# Shaping an antibody Fv against an anti-sigma factor kinase

A phenylalanine in a loop near the C terminus was the landmark of this site, a surface of strands and loops on an anti-sigma regulatory factor (Ser/Thr protein kinase) from Nocardiopsaceae. The binder was an antibody Fv. All structures and outcomes here were computed, with each effect judged by comparing predicted interfaces rather than by experiment.

Target sequence: MPAAPSPSAFSPVRWEPRIYPGSLDQASRVRTDVRRDLAAFPDSVAADVALAASELFANAVEYTASSGENGEAVRALRLSAPDRLRLEVTDGGFTEARPAIPALTGTDWFTAERHRGLLMVSAIALDWGYFPVYEHPSLNLGLVVWAEFGLDPAQVPSGLDRFIHTR

Starting binder: VH: EVQLVESGGGLVQPGRSLRLSCTTSGFEFSLYYMSWFRQAPGKGLEWVGFIRTKKRGGTAEYAAFVKGRFTISRDDSRSIAYLQMTSLKPEDTAVYYCSRINPYYYPLPYWGQGTLVTVSS VL: DILMTQTPLSLSVTPGQPASISCKSSQSIVDYDGFPLLYWYLQKPGQSPQLLIYEASNLASGVPERFSGSGSGTDFTLKIRRVEAEDVGVYYCMQDSGGRYTFGQGTKVEIK

The predicted pose of the binder on its target:
């Protein structure tokens, strides 16, 4: 489980989770939507989060149950601390596969291509991890892969609502 | 913009049937659950039931008072949710609302304007 | 099923004075982060319900800062610091369990 937010005065900002059909042709839309959602944030942070989101999305589609008929993947964003943006991508459920960063050498890259998105995310995020999510004990909603990105609190847009609905 | 429009209400005699429609636009309907609520005149809000997406089995759940008399269905190709009501009773008189449910975060910020069903002899 | 009990059921308030509404649930329900799945709605006369507060204490988009929510477990409170004429209506708490929603009875707020 990710660490709970501090009980101090900070209230997280949350964007409504965006749900995408589980096909690779959605990856550019995932990136564009992150750029839209973070348009008022520093461009370098928005670019990093957009890249990570599209990579985690593509990984969910290619290597989990998200790509099947009626498949989906979900992207969530939150400002979890004054200096932290948190990205979450949920793979749409029903898989026990776990993300990992392989120890890659030489020809191993030919067989590990499916893990390259996580390697990229680990290089640009402050931290990453994963956990399962359930709607009910009997209905698995998926495996969440999360990444956190640092930012200067002074560069956070003023006047953000605590919950930001999708347009 | 997200829009939800309920229709199909009207005056109906006890024991009869009526189908309500929730016509939606501004979002990918097939990715969202759909829920029905009602409010009898001068009374509080009451949940009626919801229907899951096709991915989640397309199944519906209902409040206890429904007792098999109502059926929620969806037509993803037309972006419409339905509430089929049968064996109507005077206590079913209410304004009926639909709302969409994000399966991954359940606040209900989007509600339709409602459609009035009056069950009276 | 969950039972939600609001008190008071009716409240008459002098403009500019505070108001407080209590909501008790028969069951504590939290999301995977541990936040309460407890929401507050306002239904103004002749309108559809509008979301005011989610997760017990977070203001929804566009809701004035005079509104606040608090509580945990089974006991929750909505407060309006300075009631205005536009705040008239019926306030509902609601709890969610996997798409099954339960509302409190509602609290009608009127201006004296």
């Amino acid at each position: 489980m990710p660490a709970a937010p501090s009980p101090s005065a900070f209230s997280p900002v949350r964007w409504e989770p965006r749900i995408y059909p589980g096909s690779l042709d959605q990856a550019s839309r995932v990136r564009t939507d992150v750029r839209r959602d973070l348009a008022a944030f520093p461009d370098s942070v928005a670019a990093d989060v957009a890249l990570a989101a599209s990579e985690l999305f593509a990984n969910a589609v290619e290597y989990t149950a998200s790509s099947g008929e009626n498949g989906e993947a979900v992207r969530a964003l939150r400002l979890s601390a004054p200096d932290r943006l948190r990205l979450e991508v949920t793979d749409g459920g029903f898989t026990e596969a776990r993300p990992a960063i392989p120890a890659l050498t030489g020809t191993d890259w030919f067989t590990a291509e499916r893990h390259r998105g996580l390697l990229m995310v680990s290089a640009i995020a402050l931290d990453w991890g994963y956990f399962p999510v359930y709607e009910h004990p009997s209905l698995n909603l998926g495996l969440v892969v999360w990444a956190e990105f640092g930012l200067d609190p002074a560069q956070v847009p003023s006047g953000l609502d605590r919950f930001i609905h999708t347009r | 913009e997200v829009q939800l429009v309920e229709s199909g209400g009207g005056l109906v005699q006890p024991g009869r049937s009526l189908r309500l429609s929730c016509t939606t636009s501004g979002f990918e309907f097939s990715l969202y659950y759909m829920s029905w609520f009602r409010q009898a005149p001068g009374k509080g809000l009451e949940w009626v039931g919801f229907i899951r997406t096709k991915k989640r089995g397309g199944t519906a759940e209902y409040a206890a008072f429904v007792k098999g008399r109502f059926t929620i269905s969806r037509d993803d190709s037309r972006s419409i949710a339905y509430l089929q009501m049968t064996s109507l009773k005077p206590e079913d008189t209410a304004v009926y609302y639909c709302s969409r449910i994000n399966p991954y975060y359940y606040p209900l910020p989007y509600w339709g304007q409602g459609t009035l069903v009056t069950v009276s002899s | 099923d969950i039972l939600m009990t609001q008190t008071p059921l009716s409240l008459s308030v002098t403009p500019g004075q505070p108001a407080s509404i209590s909501c008790k649930s028969s069951q504590s329900i939290v999301d995977y982060d541990g936040f309460p799945l407890l929401y507050w709605y306002l239904q103004k006369p002749g309108q559809s319900p509008q979301l005011l507060i989610y997760e017990a204490s977070n203001l929804a988009s566009g809701v004035p800062e005079r509104f606040s929510g608090s509580g945990s477990g089974t006991d929750f409170t909505l407060k309006i610091r300075r009631v205005e004429a536009e705040d008239v209506g019926v306030y509902y708490c609601m709890q969610d369990s996997g798409g099954r929603y339960t509302f409190g009875q509602g609290t009608k707020v009127e201006i004296k």

Binder residues are marked VH or VL and numbered sequentially along each chain, without an antibody numbering scheme. Unmarked residues belong to the target.

## Round 1: VH Tyr105→Val

This replacement in CDR-H3 was expected to hurt. The tyrosine had rested against Pro17 and Phe163, whereas with valine the model could not place the antibody reliably. A short, branched side chain probably could not reach as far and offered no polar interaction in exchange.

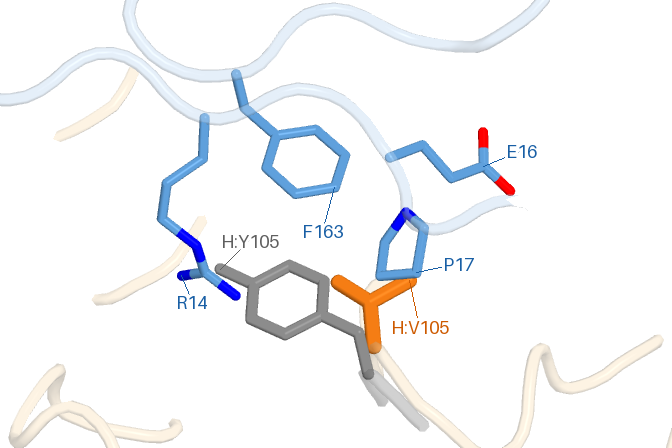
VH Tyr105→Val near Arg14, Glu16, Pro17 and Phe163, with the old side chain gray, the new one orange and target residues blue. Only one of the repeated predictions is pictured each time, with dashes for its possible hydrogen bonds; some don't hold up in repeat predictions, and the text doesn't count them.

## Round 2: VH Tyr33→Phe/VH Pro103→Gly

Together these were predicted to diminish binding. VH Tyr33, in CDR-H1, had only grazed Leu139, while VH Pro103, in CDR-H3, had lain against Ile19. The variant had no dependable pose. Glycine may have loosened the loop and given up nonpolar contact, but the loss of the tyrosine hydroxyl could also have mattered.

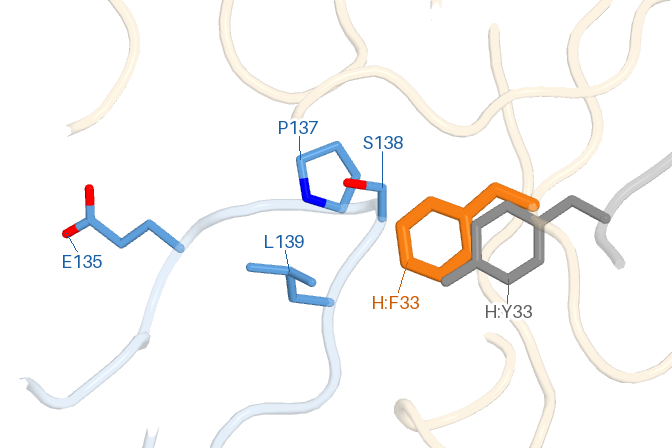
VH Tyr33→Phe with Glu135, Pro137, Ser138 and Leu139.

## Round 3: VL Tyr32→Phe

The predicted effect was negative. This CDR-L1 tyrosine had hydrogen-bonded to Glu88 and leaned on Phe131 and Val133. Phenylalanine kept the ring but lacked the hydroxyl, and the antibody's placement became uncertain. A wholly nonpolar side chain may have been a poor neighbor for the glutamate.

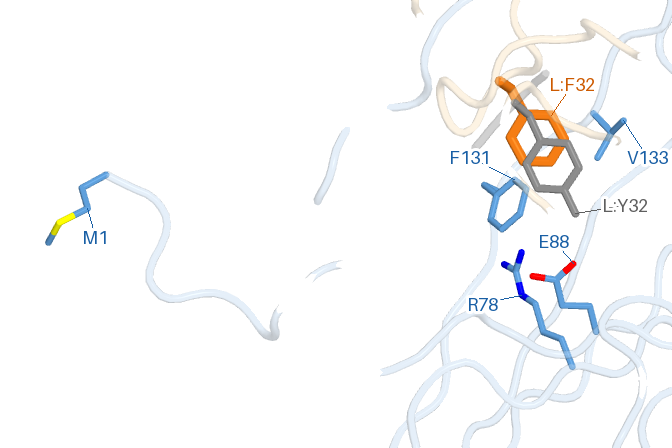
VL Tyr32→Phe with Arg78, Glu88, Phe131 and Val133.

## Round 4: VH Asn102→Glu

Predicted binding was about unchanged. The CDR-H3 asparagine had hydrogen-bonded to the Pro17 backbone, whereas glutamate put a negative charge close to Glu16. The pose shifted, and VH Tyr104 lost Ile19 and Glu72. Meanwhile VH Pro103 met Pro17 and Val74, and VH Tyr106 reached Arg14. Gains and losses apparently balanced, and the asparagine was kept.

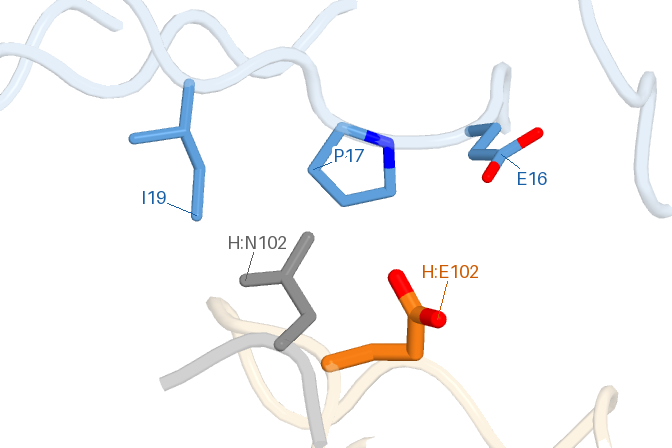
VH Asn102→Glu with Glu16, Pro17 and Ile19.

## Round 5: VH Tyr32→Thr/VL Phe35→Glu

By the model, this variant was less likely to bind. VH Tyr32, in CDR-H1, had covered Ile19, and VL Phe35, in CDR-L1, had just brushed Arg14. No convincing pose emerged to show whether the glutamate could pair with that arginine. Less cover for Ile19 was a plausible cost, though neither replacement was tested alone.

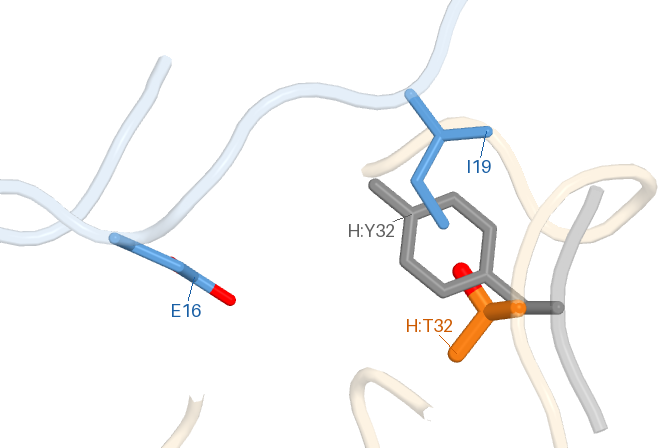
VH Tyr32→Thr with Glu16 and Ile19.

## Round 6: VH Tyr104→Val

The modelled interface deteriorated. This CDR-H3 tyrosine had nestled among Pro17, Ile19, Glu72, Val74 and Leu141, hydrogen-bonding to Glu72. With valine, the model found no trustworthy arrangement. The position seemed to need both a broad ring for the nonpolar patch and a polar tip for the acid.

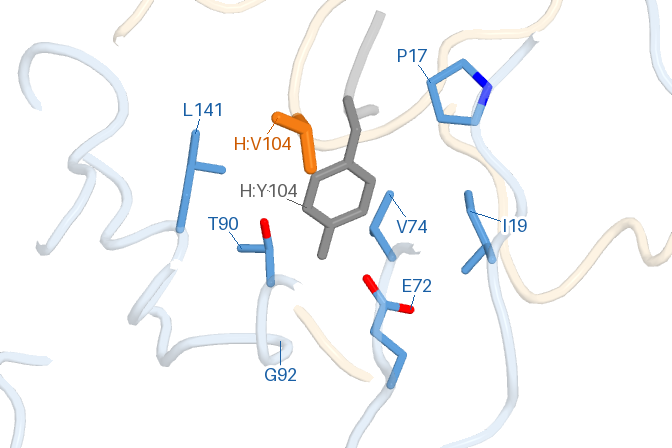
VH Tyr104→Val with Pro17, Ile19, Glu72, Val74 and Leu141.

## Round 7: VL Tyr32→Asp

The predicted effect was roughly neutral, although the variant's pose was uncertain. Aspartate lacked the ring that had met Phe131 and Val133, and it was an unlikely partner for Glu88. The contacts did not explain why it fared better than phenylalanine. The starting sequence remained the best design so far.

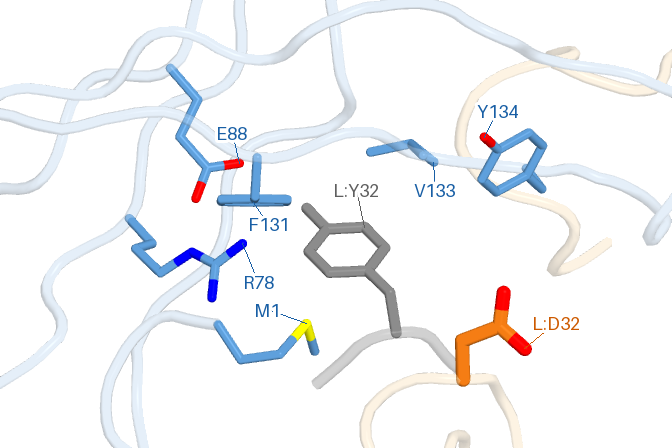
VL Tyr32→Asp, laid onto the earlier design's pose, with Arg78, Glu88, Phe131 and Val133.

## Round 8: VH Pro107→Ile/VL Ala60→Phe

This pair was predicted to boost binding. Neither original residue had made lasting contact with the target. Now VH Ile107, in CDR-H3, touched Phe163, while VL Phe60, in CDR-L2, lay against Phe163 and His165. Elsewhere, VH Arg52 gained a salt bridge to Glu135 and contacts with His136 and Leu139, while VL Tyr54 lost its hydrogen bond to the Phe163 backbone.

Larger nonpolar side chains probably helped by burying the target's ring, although their separate shares were unknown. Both were carried forward.

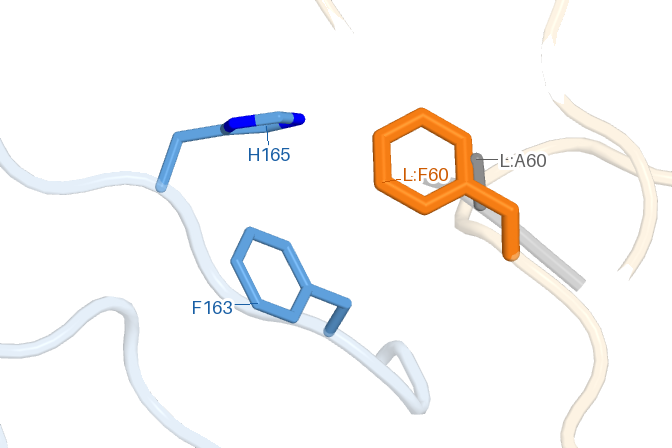
VL Ala60→Phe with Phe163 and His165.

## Round 9: VL Glu55→Trp

The modelled interface deteriorated sharply relative to the new best design. The CDR-L2 glutamate had formed a salt bridge with Arg14, and with tryptophan the model settled on no reliable pose. Removing the arginine's charge partner, perhaps combined with crowding by the bulky ring, was the likely cause.

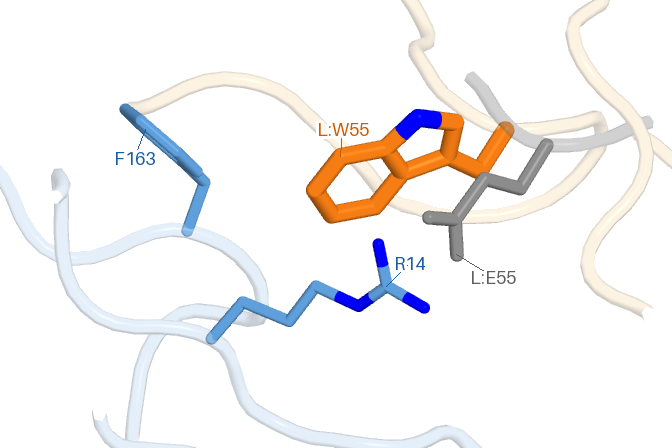
VL Glu55→Trp with Arg14 and Phe163.

## Round 10: VL Leu59→Trp

The predicted effect was positive. Leucine at this CDR-L2 position had touched Arg162, and tryptophan kept that contact while extending to Ser11. A broad indole can lie along an arginine side chain, and here it probably covered more surface without sacrificing a charge pair. This became the best design so far.

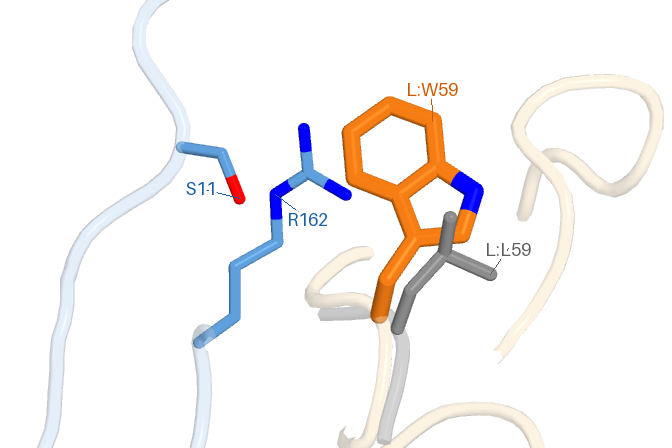
VL Leu59→Trp with Ser11 and Arg162.

## Round 11: VL Phe60→Gln

This replacement was expected to hurt badly. Glutamine made no persistent contact where phenylalanine had met Phe163 and His165, and VH Tyr110 also lost its hydrogen bond to His165. Since nothing else was replaced, the result pointed to the ring as an important support, one that a flexible polar side chain could not supply. Phenylalanine stayed.

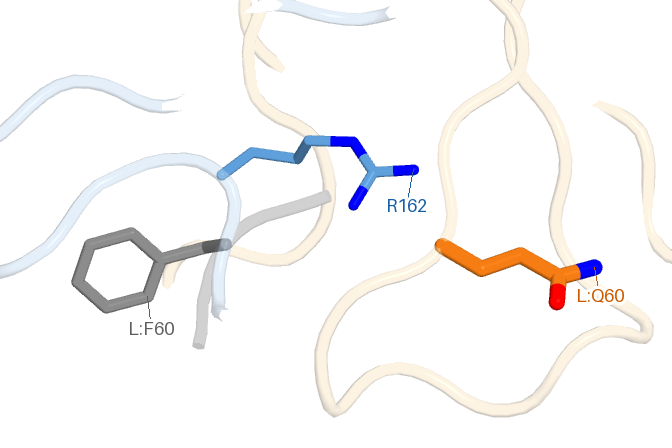
VL Phe60→Gln, with the old binder laid onto the new pose and Arg162 drawn.

## Round 12: VH Phe50→Trp/VL Tyr32→Asn

By the model, this variant was far less likely to bind. At VH position 50, in CDR-H2, either ring only skimmed Glu135. VL Asn32 gave up the tyrosine's contacts with Phe131 and Val133, and neighboring VL Asp33 lost its salt bridge to Arg78. The visible losses were in CDR-L1, but aspartate at VL position 32 had earlier been roughly neutral, so the missing ring could not simply be blamed. The tryptophan may have contributed.

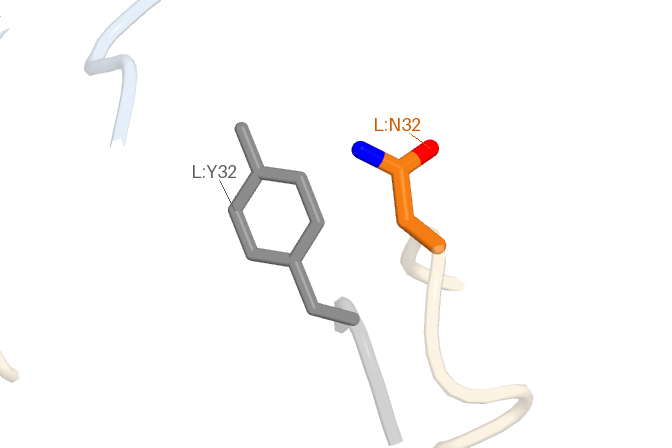
VL Tyr32→Asn, with the old binder laid onto the new pose and no target residue close enough to draw.

## Round 13: VH Tyr32→Pro/VH Arg56→Leu

The predicted effect was strongly negative. VH Arg56, in CDR-H2, had formed a salt bridge with Glu72 and hydrogen bonds to the backbones of Gly92 and Leu141. Leucine retained only nonpolar contact with Leu141.

VH Pro32 lost touch with Ile19, as did VH Pro103 and VH Tyr104, and VH Tyr105 lost a hydrogen bond to Arg14. Either the missing polar anchor or the uncovered Ile19 could have been responsible, and neither replacement was kept.

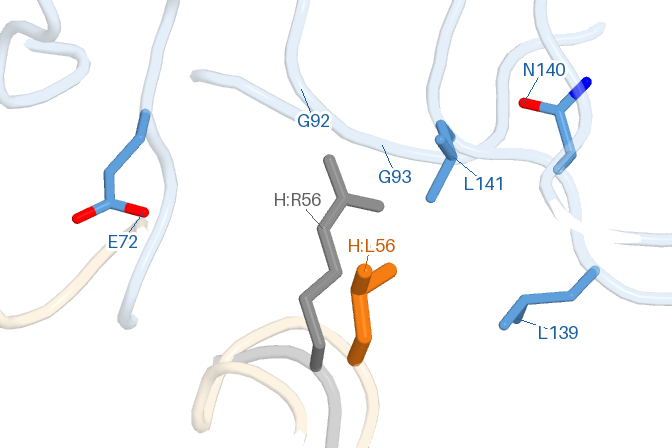
VH Arg56→Leu with Glu72, Gly92, Asn140 and Leu141.

## Round 14: VH Tyr105→Asp

The modelled interface improved. In the best design so far, this tyrosine had hydrogen-bonded to Arg14 and touched Arg14, Pro17 and Phe163. Aspartate gave up Phe163 but kept Pro17 and formed a salt bridge with Arg14. VH Ile107 and VL Tyr54 also closed onto Arg14, and VH Tyr104 gained contact with Pro17, while the bridge from VL Asp33 to Arg78 was lost.

Valine had hurt here in the starting design, which suggested that charge mattered more than small size. The background had changed too, however, with other residues now covering Phe163. The aspartate was kept.

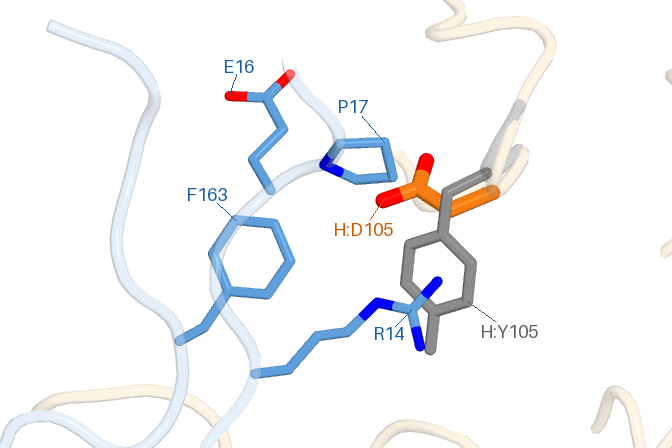
VH Tyr105→Asp with Arg14, Glu16, Pro17 and Phe163.

## The resulting design

The best design overall carried VH Tyr105→Asp/VH Pro107→Ile/VL Leu59→Trp/VL Ala60→Phe. It was predicted to bind far better than the start, and its interface was modelled with confidence.

Final sequence: VH: EVQLVESGGGLVQPGRSLRLSCTTSGFEFSLYYMSWFRQAPGKGLEWVGFIRTKKRGGTAEYAAFVKGRFTISRDDSRSIAYLQMTSLKPEDTAVYYCSRINPYDYILPYWGQGTLVTVSS VL: DILMTQTPLSLSVTPGQPASISCKSSQSIVDYDGFPLLYWYLQKPGQSPQLLIYEASNWFSGVPERFSGSGSGTDFTLKIRRVEAEDVGVYYCMQDSGGRYTFGQGTKVEIK

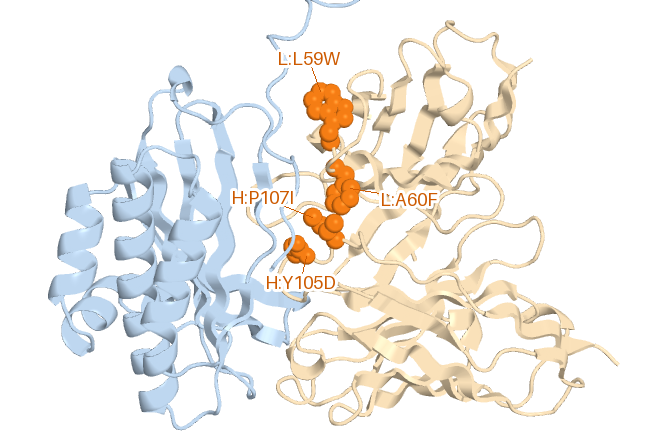
The whole final complex, with the target pale blue, the binder pale orange and side chains that differ from the start as orange spheres.

## What this target wants

The predictions favored acidic partners for Arg14, supplied by VL Glu55 and VH Asp105. They also favored large nonpolar side chains along the C-terminal loop: VL Phe60 against Phe163 and His165, and VL Trp59 against Arg162. VH Ile107 added cover for Phe163, though it was never tested alone.

The patch around Pro17, Ile19 and Val74 suited VH Tyr104, which also hydrogen-bonded to Glu72. Paired replacements gave weaker support for keeping VH Tyr32 and VH Pro103 over Ile19, and VH Arg56 beside Glu72. At VL position 32 the evidence was mixed, but nothing tried improved on tyrosine.

The predictions argued against valine at VH positions 104 and 105, glutamine in place of VL Phe60, and a bulky ring in place of VL Glu55. Added bulk was favored where it reached uncovered surface and left the charge partners of Arg14 intact.